# An antibody Fv against a fructose-specific PTS IIB component

The surface covered by this antibody Fv comprised the end of one helix and the loop after it, an exposed face of the C-terminal helix rich in lysine and glutamate, and both ends of the chain. It belongs to the PTS system fructose-specific IIB component from Bacillota. All structures and binding effects here were inferred by computation, not observed.

Target sequence: MKILAVTSCPAGVAHTFMAAEAIEKAAKNAGVAIKVETQGALGIENRIGPDDIKGAAAVVLTNDIPIRERERFNSLKIFNVSSTAMIKSAPKIIEAIEEKI

Starting design: VH: EVQLVQSGAEVKKPGASVKVSCKASGFTIAFFQIHWVRQRPGQGLEWIGWINEADGDTMFDPKFQGKARITVDASISTAYLELSRLRSDDTAVYYCSRGVIRYWGQGTLVTVSS VL: AVVMTQTPLSLPVTLGQPASISCKSSQSLVDSNGIAYLNWFQQRPGQSPKRLIYLNSNRASGVPDRFSGSGSGTDFTLKISRVEAEDLGVYYCWQYKDSLRTFGQGTKLEIK

The two are predicted to dock like this:
């Protein structure tokens, strides 16, 4: 099972991608597979599909604004964090999830 | 639950090779780095290396380059450590671990003696 | 490679008293966001190691609150506020800031 993440931030497109990059790098450094979807001005990128959800242990959602299509994740363990926390503390988020999966 | 179950103890002669297995349950082995760690009698932990099977990437401590080989057979959820040209100072317990080495196998004693 | 140096290598203690173990790295383990890539492991006699503290200061699941980690830069400390008999064993620091992961030598906690 792998980790999923969805980033969406009202601060703008750059902040959304900063959060996505931070969590992706943290997961890779911790040796954990991750897939990150972004939801911003360009719409949904790197969309999480049913096959991703079937193989996942958990999902991390930014909670600054509601993410679109959140019901996809109803079967997963959901971790809610701010986009700022994801940018600054991604390694702690990954390690905390690892403790619970 | 996450478990790593290793193969049983091995006795080998100098110059031989050994292949230790580490069977994973409770997670998909391809989604995690699998690390190998050595502990010689009465000594501390030594990191050997890791494999990320999904990327095909490996990393080794320089002192194990060319000595150790790490592989994964995802179809049976099993990682392997292969050690070649064994010497008496390779006698140790060998552990497998997942990710940032939170989950550990029970260890495999490899004894190298003439 | 990043060298991890633990002191002391052997630490005799009295039950109920505090204990402190030092780990120093040859390079900073802290990134620009203040994250320290240092974990502590406990190995009880005859057992596999287990993770005690992750990222310097976070207790792993099931670890009693008498264990705490602190430090920054190159200097890190594991503290046990009140040593219990079950704490007997060897404690290792471990870094993963560098791609070549390294352990400290270990500190043997011995009950007097």
């Amino acid at each position: 099972m792998k980790i999923l993440a969805v980033t969406s931030c009202p601060a703008g497109v750059a902040h959304t991608f900063m959060a996505a990059e931070a969590i992706e790098k943290a997961a890779k450094n911790a040796g954990v597979a991750i897939k990150v979807e972004t939801q911003g001005a360009l719409g949904i990128e790197n969309r999480i599909g049913p096959d991703d959800i079937k193989g996942a242990a958990a999902v991390v959602l930014t909670n600054d604004i509601p993410i679109r299509e959140r019901e996809r994740f109803n079967s997963l363990k959901i971790f809610n964090v701010s986009s700022t926390a994801m940018i600054k503390s991604a390694p702690k988020i990954i390690e905390a999830i690892e403790e619970k999966i | 639950e996450v478990q790593l179950v290793q193969s049983g103890a091995e006795v080998k002669k100098p110059g031989a090779s050994v292949k230790v297995s580490c069977k994973a349950s409770g997670f998909t082995i391809a989604f995690f780095q699998i690390h190998w760690v050595r502990q010689r009698p009465g000594q501390g932990l030594e990191w050997i290396g890791w494999i990320n099977e999904a990327d095909g990437d490996t990393m080794f401590d320089p002192k194990f380059q060319g000595k150790a080989r790490i592989t994964v057979d995802a179809s049976i959820s099993t990682a392997y450590l292969e050690l070649s040209r064994l010497r008496s100072d390779d006698t140790a317990v060998y552990y497998c671990s997942r990710g940032v080495i939170r989950y550990w196998g029970q260890g495999t004693l490899v004894t190298v003696s003439s | 490679a990043v060298v991890m140096t633990q002191t002391p290598l052997s630490l005799p203690v009295t039950l109920g008293q505090p204990a402190s173990i030092s780990c120093k790295s040859s390079q900073s383990l802290v990134d620009s966001n203040g994250i320290a890539y240092l974990n502590w492991f406990q190995q009880r006699p005859g057992q596999s190691p287990k993770r005690l503290i992750y990222l310097n200061s976070n207790r792993a699941s099931g670890v009693p609150d008498r264990f705490s980690g602190s430090g920054s830069g190159t200097d890190f400390t594991l503290k046990i506020s009140r040593v219990e008999a079950e704490d007997l064993g060897v404690y290792y620091c471990w870094q993963y800031k560098d791609s070549l992961r390294t352990f400290g030598q270990g500190t043997k906690l011995e009950i007097k």

Numbering is sequential along each chain and follows no antibody scheme. Binder residues are marked heavy or light. In each round, a script made substitutions in the reference, meaning the best design so far.

## Round 1: heavy p.Phe32Tyr

Heavy p.Phe32Tyr, in CDR-H1, was computed to be favorable and became the reference. The phenylalanine had rested against target Val32. Tyrosine kept that contact and also reached target Glu98, packing against it and forming a hydrogen bond. Elsewhere, light Ser61 gained hydrogen bonds to target Glu99. The added hydroxyl probably suited a spot where a hydrophobic side chain lies beside a carboxylate.

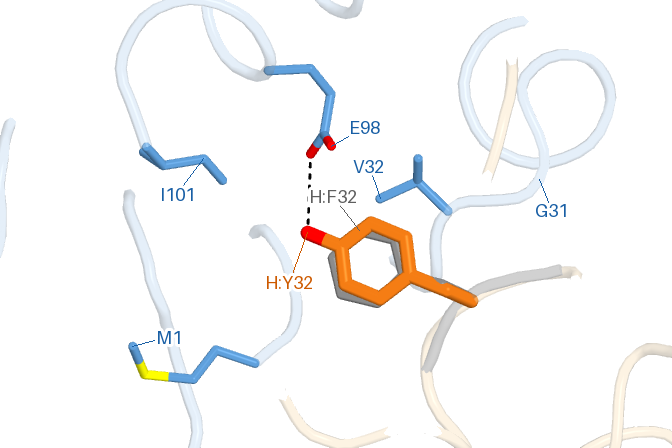
Heavy p.Phe32Tyr, with the old side chain in gray, the new one in orange, and target residues including Val32 and Glu98 in blue. Dashes in these pictures mark polar contacts in a single prediction; the text follows the consensus of the predictions, so the two can differ.

## Round 2: heavy p.Tyr32Leu

At the same position, heavy p.Tyr32Leu was computed to be unfavorable, so tyrosine stayed. Leucine gave up target Val32 and Glu98 for target Gly31 and Ala33. Its neighbors suffered too: heavy Phe31 came away from target Met1 and Lys2, and heavy Gln33 lost its backbone hydrogen bond to target Gly31. An aromatic ring may have helped hold CDR-H1 in register with the target loop.

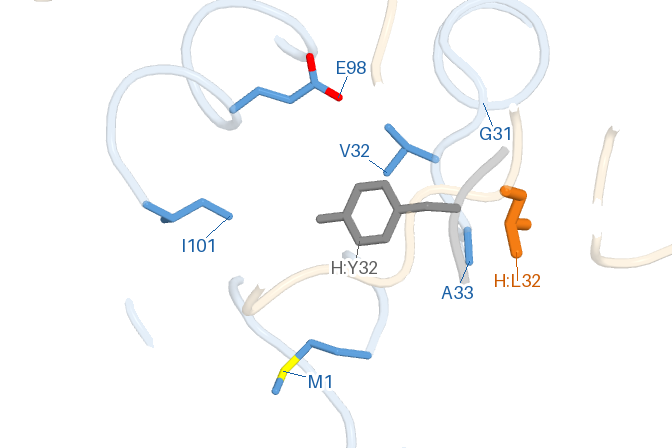
Heavy p.Tyr32Leu, with target Gly31, Val32, Ala33 and Glu98 among the residues drawn.

## Round 3: light p.Arg101Tyr

Light p.Arg101Tyr, in CDR-L3, was computed to be strongly unfavorable and was dropped. Arginine had donated a hydrogen bond to the backbone of target Asn29, near a helix end, where exposed carbonyls generally welcome a positive group. The tyrosine variant could not be placed reliably on the target, so losing this interaction was only a possible cause.

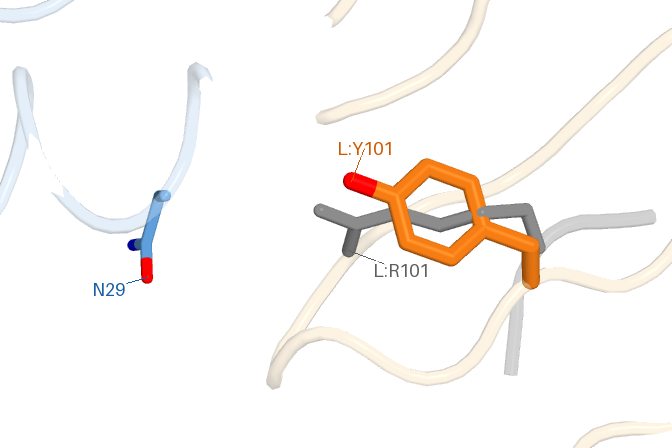
Light p.Arg101Tyr, shown with target Asn29.

## Round 4: light p.Asn58Asp

The CDR-L2 substitution light p.Asn58Asp was computed to be neutral, leaving the reference unchanged. Asparagine had only grazed target Lys92, whereas aspartate formed a salt bridge with it. An exposed ion pair often does little more than repay the cost of displacing water, which may have been the case here.

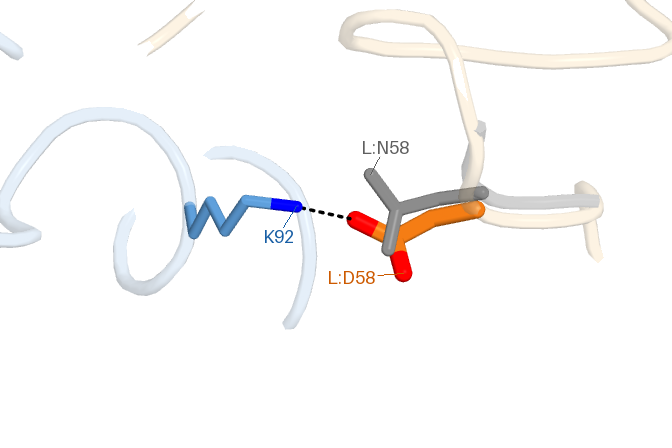
Light p.Asn58Asp beside target Lys92.

## Round 5: heavy p.Arg102Ala

Heavy p.Arg102Ala, in CDR-H3, made little computed difference and was not kept. Arginine had formed a salt bridge with target Glu99 and hydrogen bonds to the backbone of target Glu98 and Glu99. Alanine made no lasting contact, and light Ser61 also lost hydrogen bonds to target Glu99. The arginine's interactions apparently added little on balance, perhaps because ordering so flexible a side chain is costly.

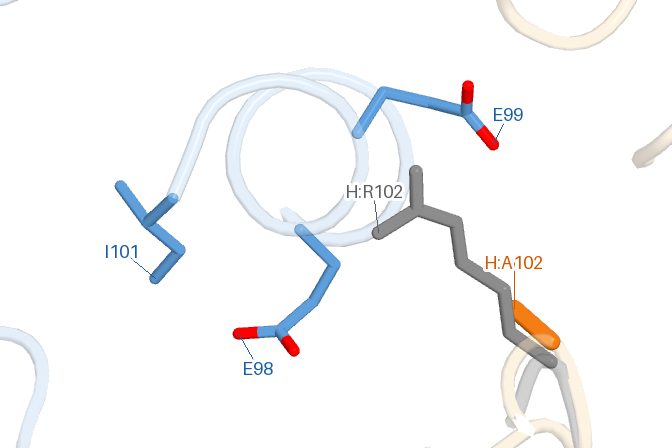
Heavy p.Arg102Ala with target Glu98, Glu99 and Ile101.

## Round 6: light p.Tyr54Arg

In the framework, light p.Tyr54Arg was computed to be unfavorable and was discarded. Like tyrosine, arginine lay against target Glu95 and Glu99, and it added a salt bridge to the latter. However, heavy Tyr32 lost its hold on target Glu98, and heavy Val100 parted from target Glu95. The rigid ring may have seated the helix against both antibody chains in a way that a complementary charge could not.

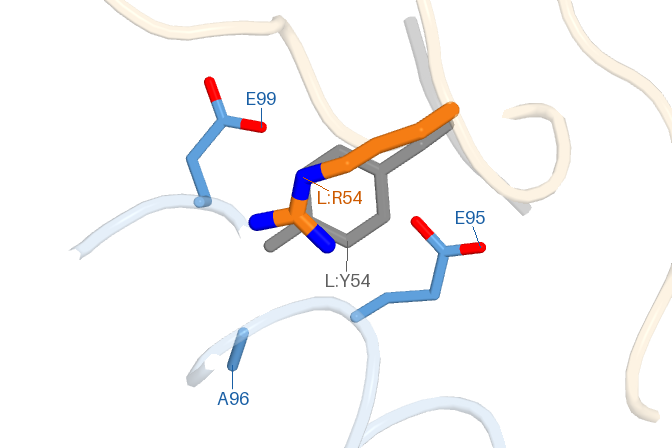
Light p.Tyr54Arg with target Glu95, Ala96 and Glu99.

## Round 7: light p.Ser61Thr

Light p.Ser61Thr, in CDR-L2, was computed to be favorable and joined heavy Tyr32 in the reference. Threonine made the same hydrogen bonds as serine to the side chain and backbone of target Glu99, so the contacts did not explain the gain. Its branched side chain might have held the hydroxyl more steadily in position.

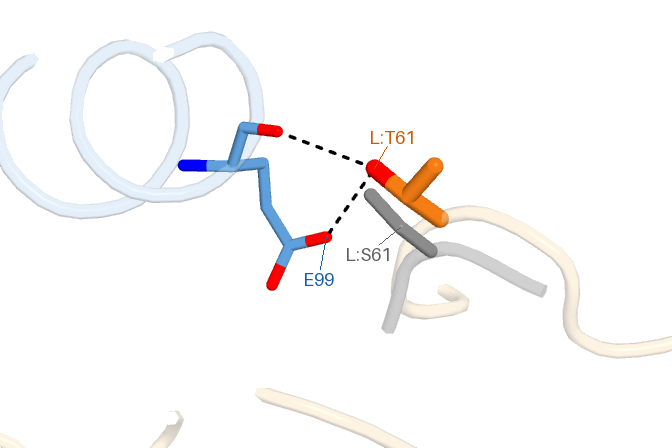
Light p.Ser61Thr beside target Glu99.

## Round 8: heavy p.Asp57Glu + light p.Thr61Ser + light p.Ser99Asp

Together, heavy p.Asp57Glu + light p.Thr61Ser + light p.Ser99Asp were computed to be unfavorable, and the reference stood. In CDR-H2, heavy Glu57 made a salt bridge to target Lys28 that the shorter aspartate had lacked. Light Ser61 held target Glu99 only through its own backbone, while light position 99, in CDR-L3, had no stable contact before or after.

Light Ile35 gained packing against target Lys92, but heavy Val100 and light Tyr96 lost interactions with target Glu95, and heavy Tyr103 lost its hydrogen bond to target Ile101. Undoing round 7 plausibly contributed, although the combined result could not apportion the blame.

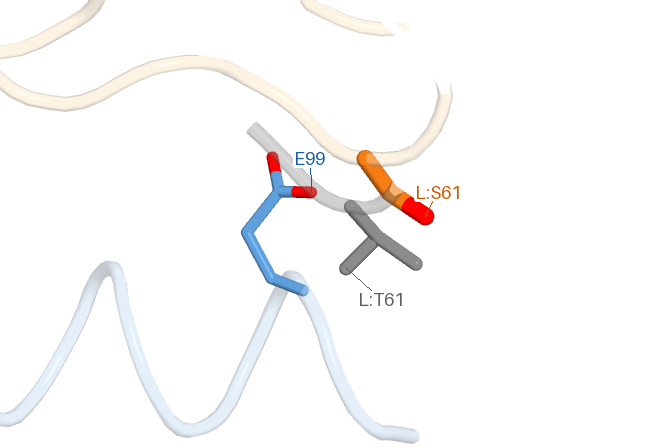
Light p.Thr61Ser beside target Glu99.

## Round 9: heavy p.Asp57Glu

On its own, heavy p.Asp57Glu was computed to be neutral and was not adopted. Neither acid engaged the target consistently. The salt bridge to target Lys28 did not reappear, suggesting that it had depended on the accompanying substitutions or on a small shift in pose.

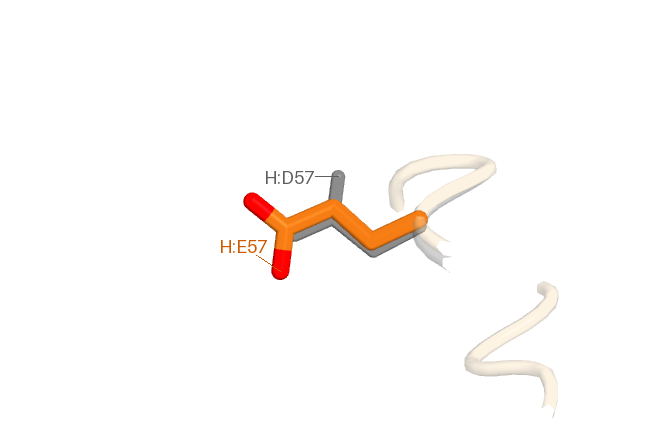
Heavy p.Asp57Glu, with no target residue near enough to be drawn.

## Round 10: heavy p.Arg102His

The computed effect of heavy p.Arg102His was negligible, and arginine remained. Histidine still leaned on target Glu99 but lacked the salt bridge and the hydrogen bonds to the target backbone. Light Tyr96 gained packing against target Glu95, while light Thr61 lost its bond to the backbone of target Glu99. Taken with the alanine result, this pointed to a tolerant position.

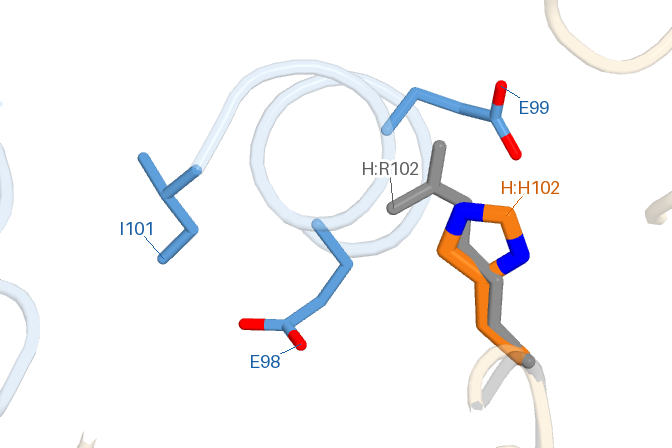
Heavy p.Arg102His with target Glu98, Glu99 and Ile101.

## Round 11: light p.Ala60Ile

Light p.Ala60Ile, in CDR-L2, was computed to be unfavorable and was set aside. Both side chains merely brushed target Glu99, and the differences lay elsewhere. Light Arg51 lost its salt bridge to target Glu99, heavy Val100 its packing against target Glu95, and heavy Tyr103 its bond to target Ile101, although light Ile35 picked up target Lys92. The extra bulk probably disturbed the fit around the C-terminal helix.

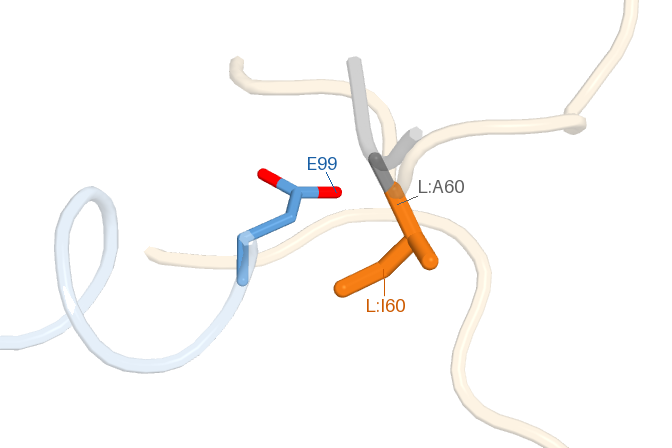
Light p.Ala60Ile beside target Glu99.

## Round 12: heavy p.Gly99Val

In CDR-H3, heavy p.Gly99Val was computed to be strongly unfavorable, so glycine was retained. It had made only glancing contact with target Ala30 and Gly31, and valine found no steady partner. Heavy Tyr32 gained a hydrogen bond to the backbone of target Met1, but heavy Val100 and Tyr103 lost their respective contacts with target Glu95 and Ile101. The loop may have relied on glycine's small size or backbone freedom.

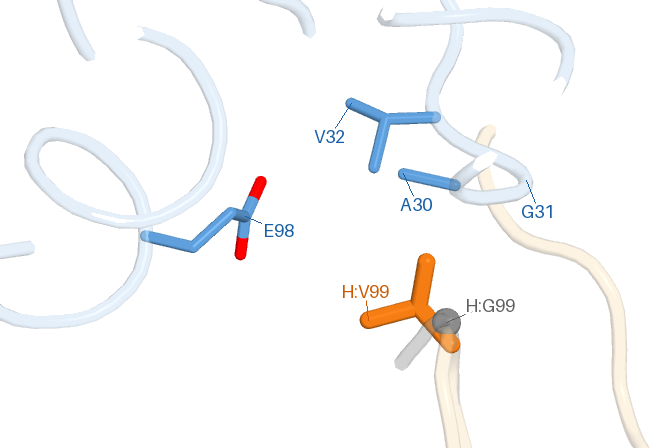
Heavy p.Gly99Val with target Ala30, Gly31, Val32 and Glu98.

## Round 13: heavy p.Phe31Asp + heavy p.Asp57Glu + light p.Tyr96Asn

The combination heavy p.Phe31Asp + heavy p.Asp57Glu + light p.Tyr96Asn was computed to be favorable, and all three entered the reference. In CDR-H1, heavy Asp31 preserved the phenylalanine's contacts with target Met1, Lys2 and Ala33 and added hydrogen bonds to the backbone of the first two. A carboxylate generally suits the hydrogen-bond donors at an N-terminus.

Heavy Glu57 only skimmed target Lys28. In CDR-L3, light Asn96 kept a backbone hydrogen bond to target Asn29 but gave up the tyrosine's packing there and its bond to target Glu95. Light Arg101 gained a hydrogen bond to target Asn29, while heavy Tyr32 lost packing against target Glu98 and heavy Arg102 its bond to the backbone of target Glu99. Heavy Asp31 was a tempting explanation, but only heavy p.Asp57Glu had been tested alone, without effect, so the credit belonged to the set.

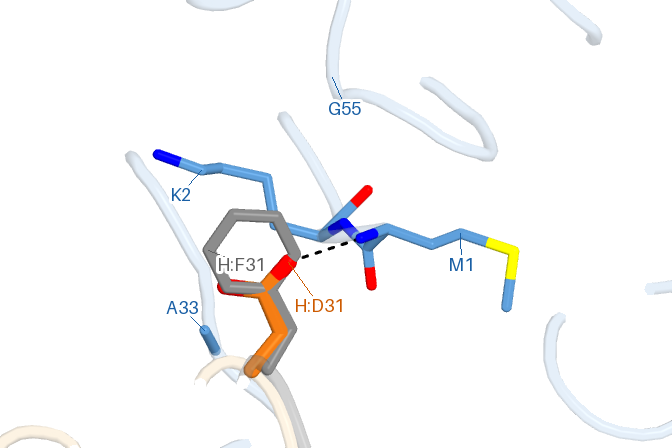
Heavy p.Phe31Asp with target Met1, Lys2, Ala33 and Gly55.

## Round 14: heavy p.Phe27Val

Heavy p.Phe27Val, in CDR-H1, was computed to be strongly unfavorable and was rejected. Phenylalanine had scarcely reached target Met1, and valine made no persistent contact. Yet heavy Thr28 and Asp31 both let go of target Met1, heavy Ala30 moved onto target Lys2 and Ala33, and heavy Asp31 came close to the like charge of target Glu98. The ring most likely supported the loop from within.

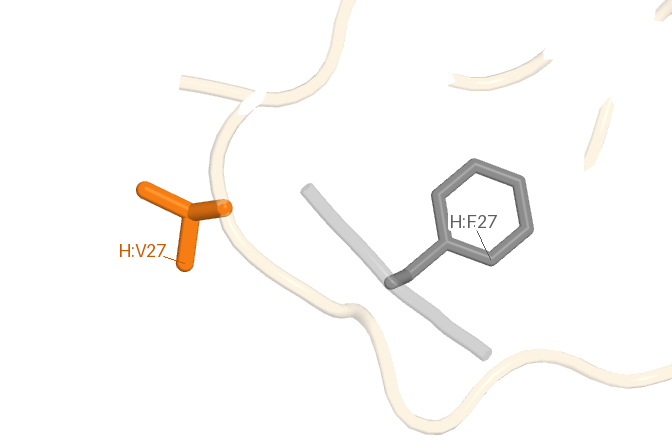
Heavy p.Phe27Val, with the old binder laid onto the new pose and no target residue near enough to be drawn.

## Round 15: heavy p.Gly99Arg

Heavy p.Gly99Arg was computed to be unfavorable, and the reference held. Unlike glycine, arginine engaged the target extensively, packing along target Ala30, Gly31 and Val32, bonding to the backbone of the first, and forming salt bridges with target Glu95 and Glu98. Meanwhile, heavy Val100 lost its backbone hydrogen bond and packing with target Ala30, and heavy Thr28 lost its bond to target Met1. As with valine, a side chain here seemed to displace neighboring contacts.

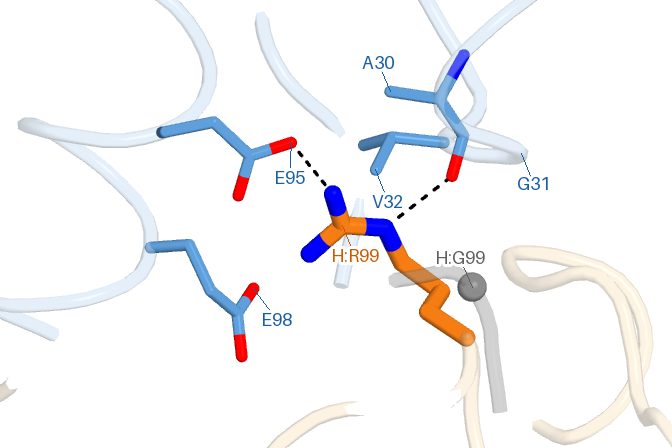
Heavy p.Gly99Arg with target Ala30, Gly31, Val32, Glu95 and Glu98.

## The final design

The best design was the reference from round 13, carrying heavy p.Phe31Asp + heavy p.Phe32Tyr + heavy p.Asp57Glu + light p.Ser61Thr + light p.Tyr96Asn. It was computed to be far more favorable than the start, and its interface was predicted with confidence.

Final design: VH: EVQLVQSGAEVKKPGASVKVSCKASGFTIADYQIHWVRQRPGQGLEWIGWINEADGETMFDPKFQGKARITVDASISTAYLELSRLRSDDTAVYYCSRGVIRYWGQGTLVTVSS VL: AVVMTQTPLSLPVTLGQPASISCKSSQSLVDSNGIAYLNWFQQRPGQSPKRLIYLNSNRATGVPDRFSGSGSGTDFTLKISRVEAEDLGVYYCWQNKDSLRTFGQGTKLEIK

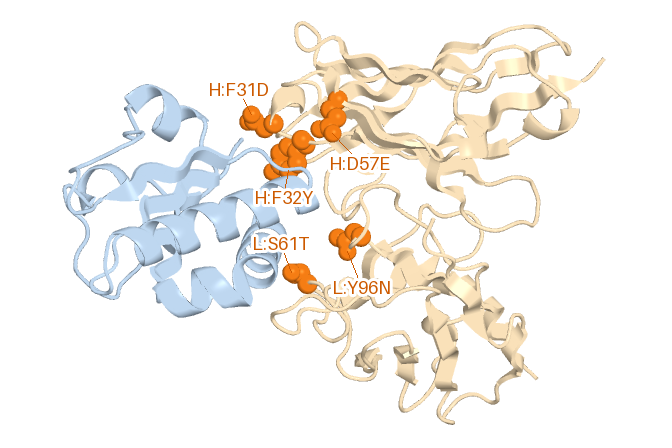
The whole final complex, with the target in pale blue, the binder in pale orange, and side chains that differ from the start as orange spheres.

## What this target wants from a binder

At the target's N-terminus and adjacent loop, the predictions favored aromatic rings at heavy positions 27 and 32, with tyrosine preferred at 32, although its contacts with target Glu98 were absent from the final model. Heavy Asp31 was favored in company with heavy Glu57 and light Asn96. Near target Asn29 and Ala30, the preference was for arginine at light 101 and glycine at heavy 99, next to the hydrophobic heavy Val100.

Along the acidic end of the C-terminal helix, the predictions favored the ring of light Tyr54, the small light Ala60 and the hydrogen-bonding light Thr61. Heavy Arg98 and light Arg51 supplied countercharges but were never varied, while heavy position 102 tolerated alanine and histidine.

The changes to avoid were added bulk at heavy 99 or light 60, smaller aliphatic residues in place of heavy Phe27 or Tyr32, and tyrosine at light 101. No single substitution that added a salt bridge improved predicted binding, so the models favored preserving loop shape and existing contacts over adding charge pairs.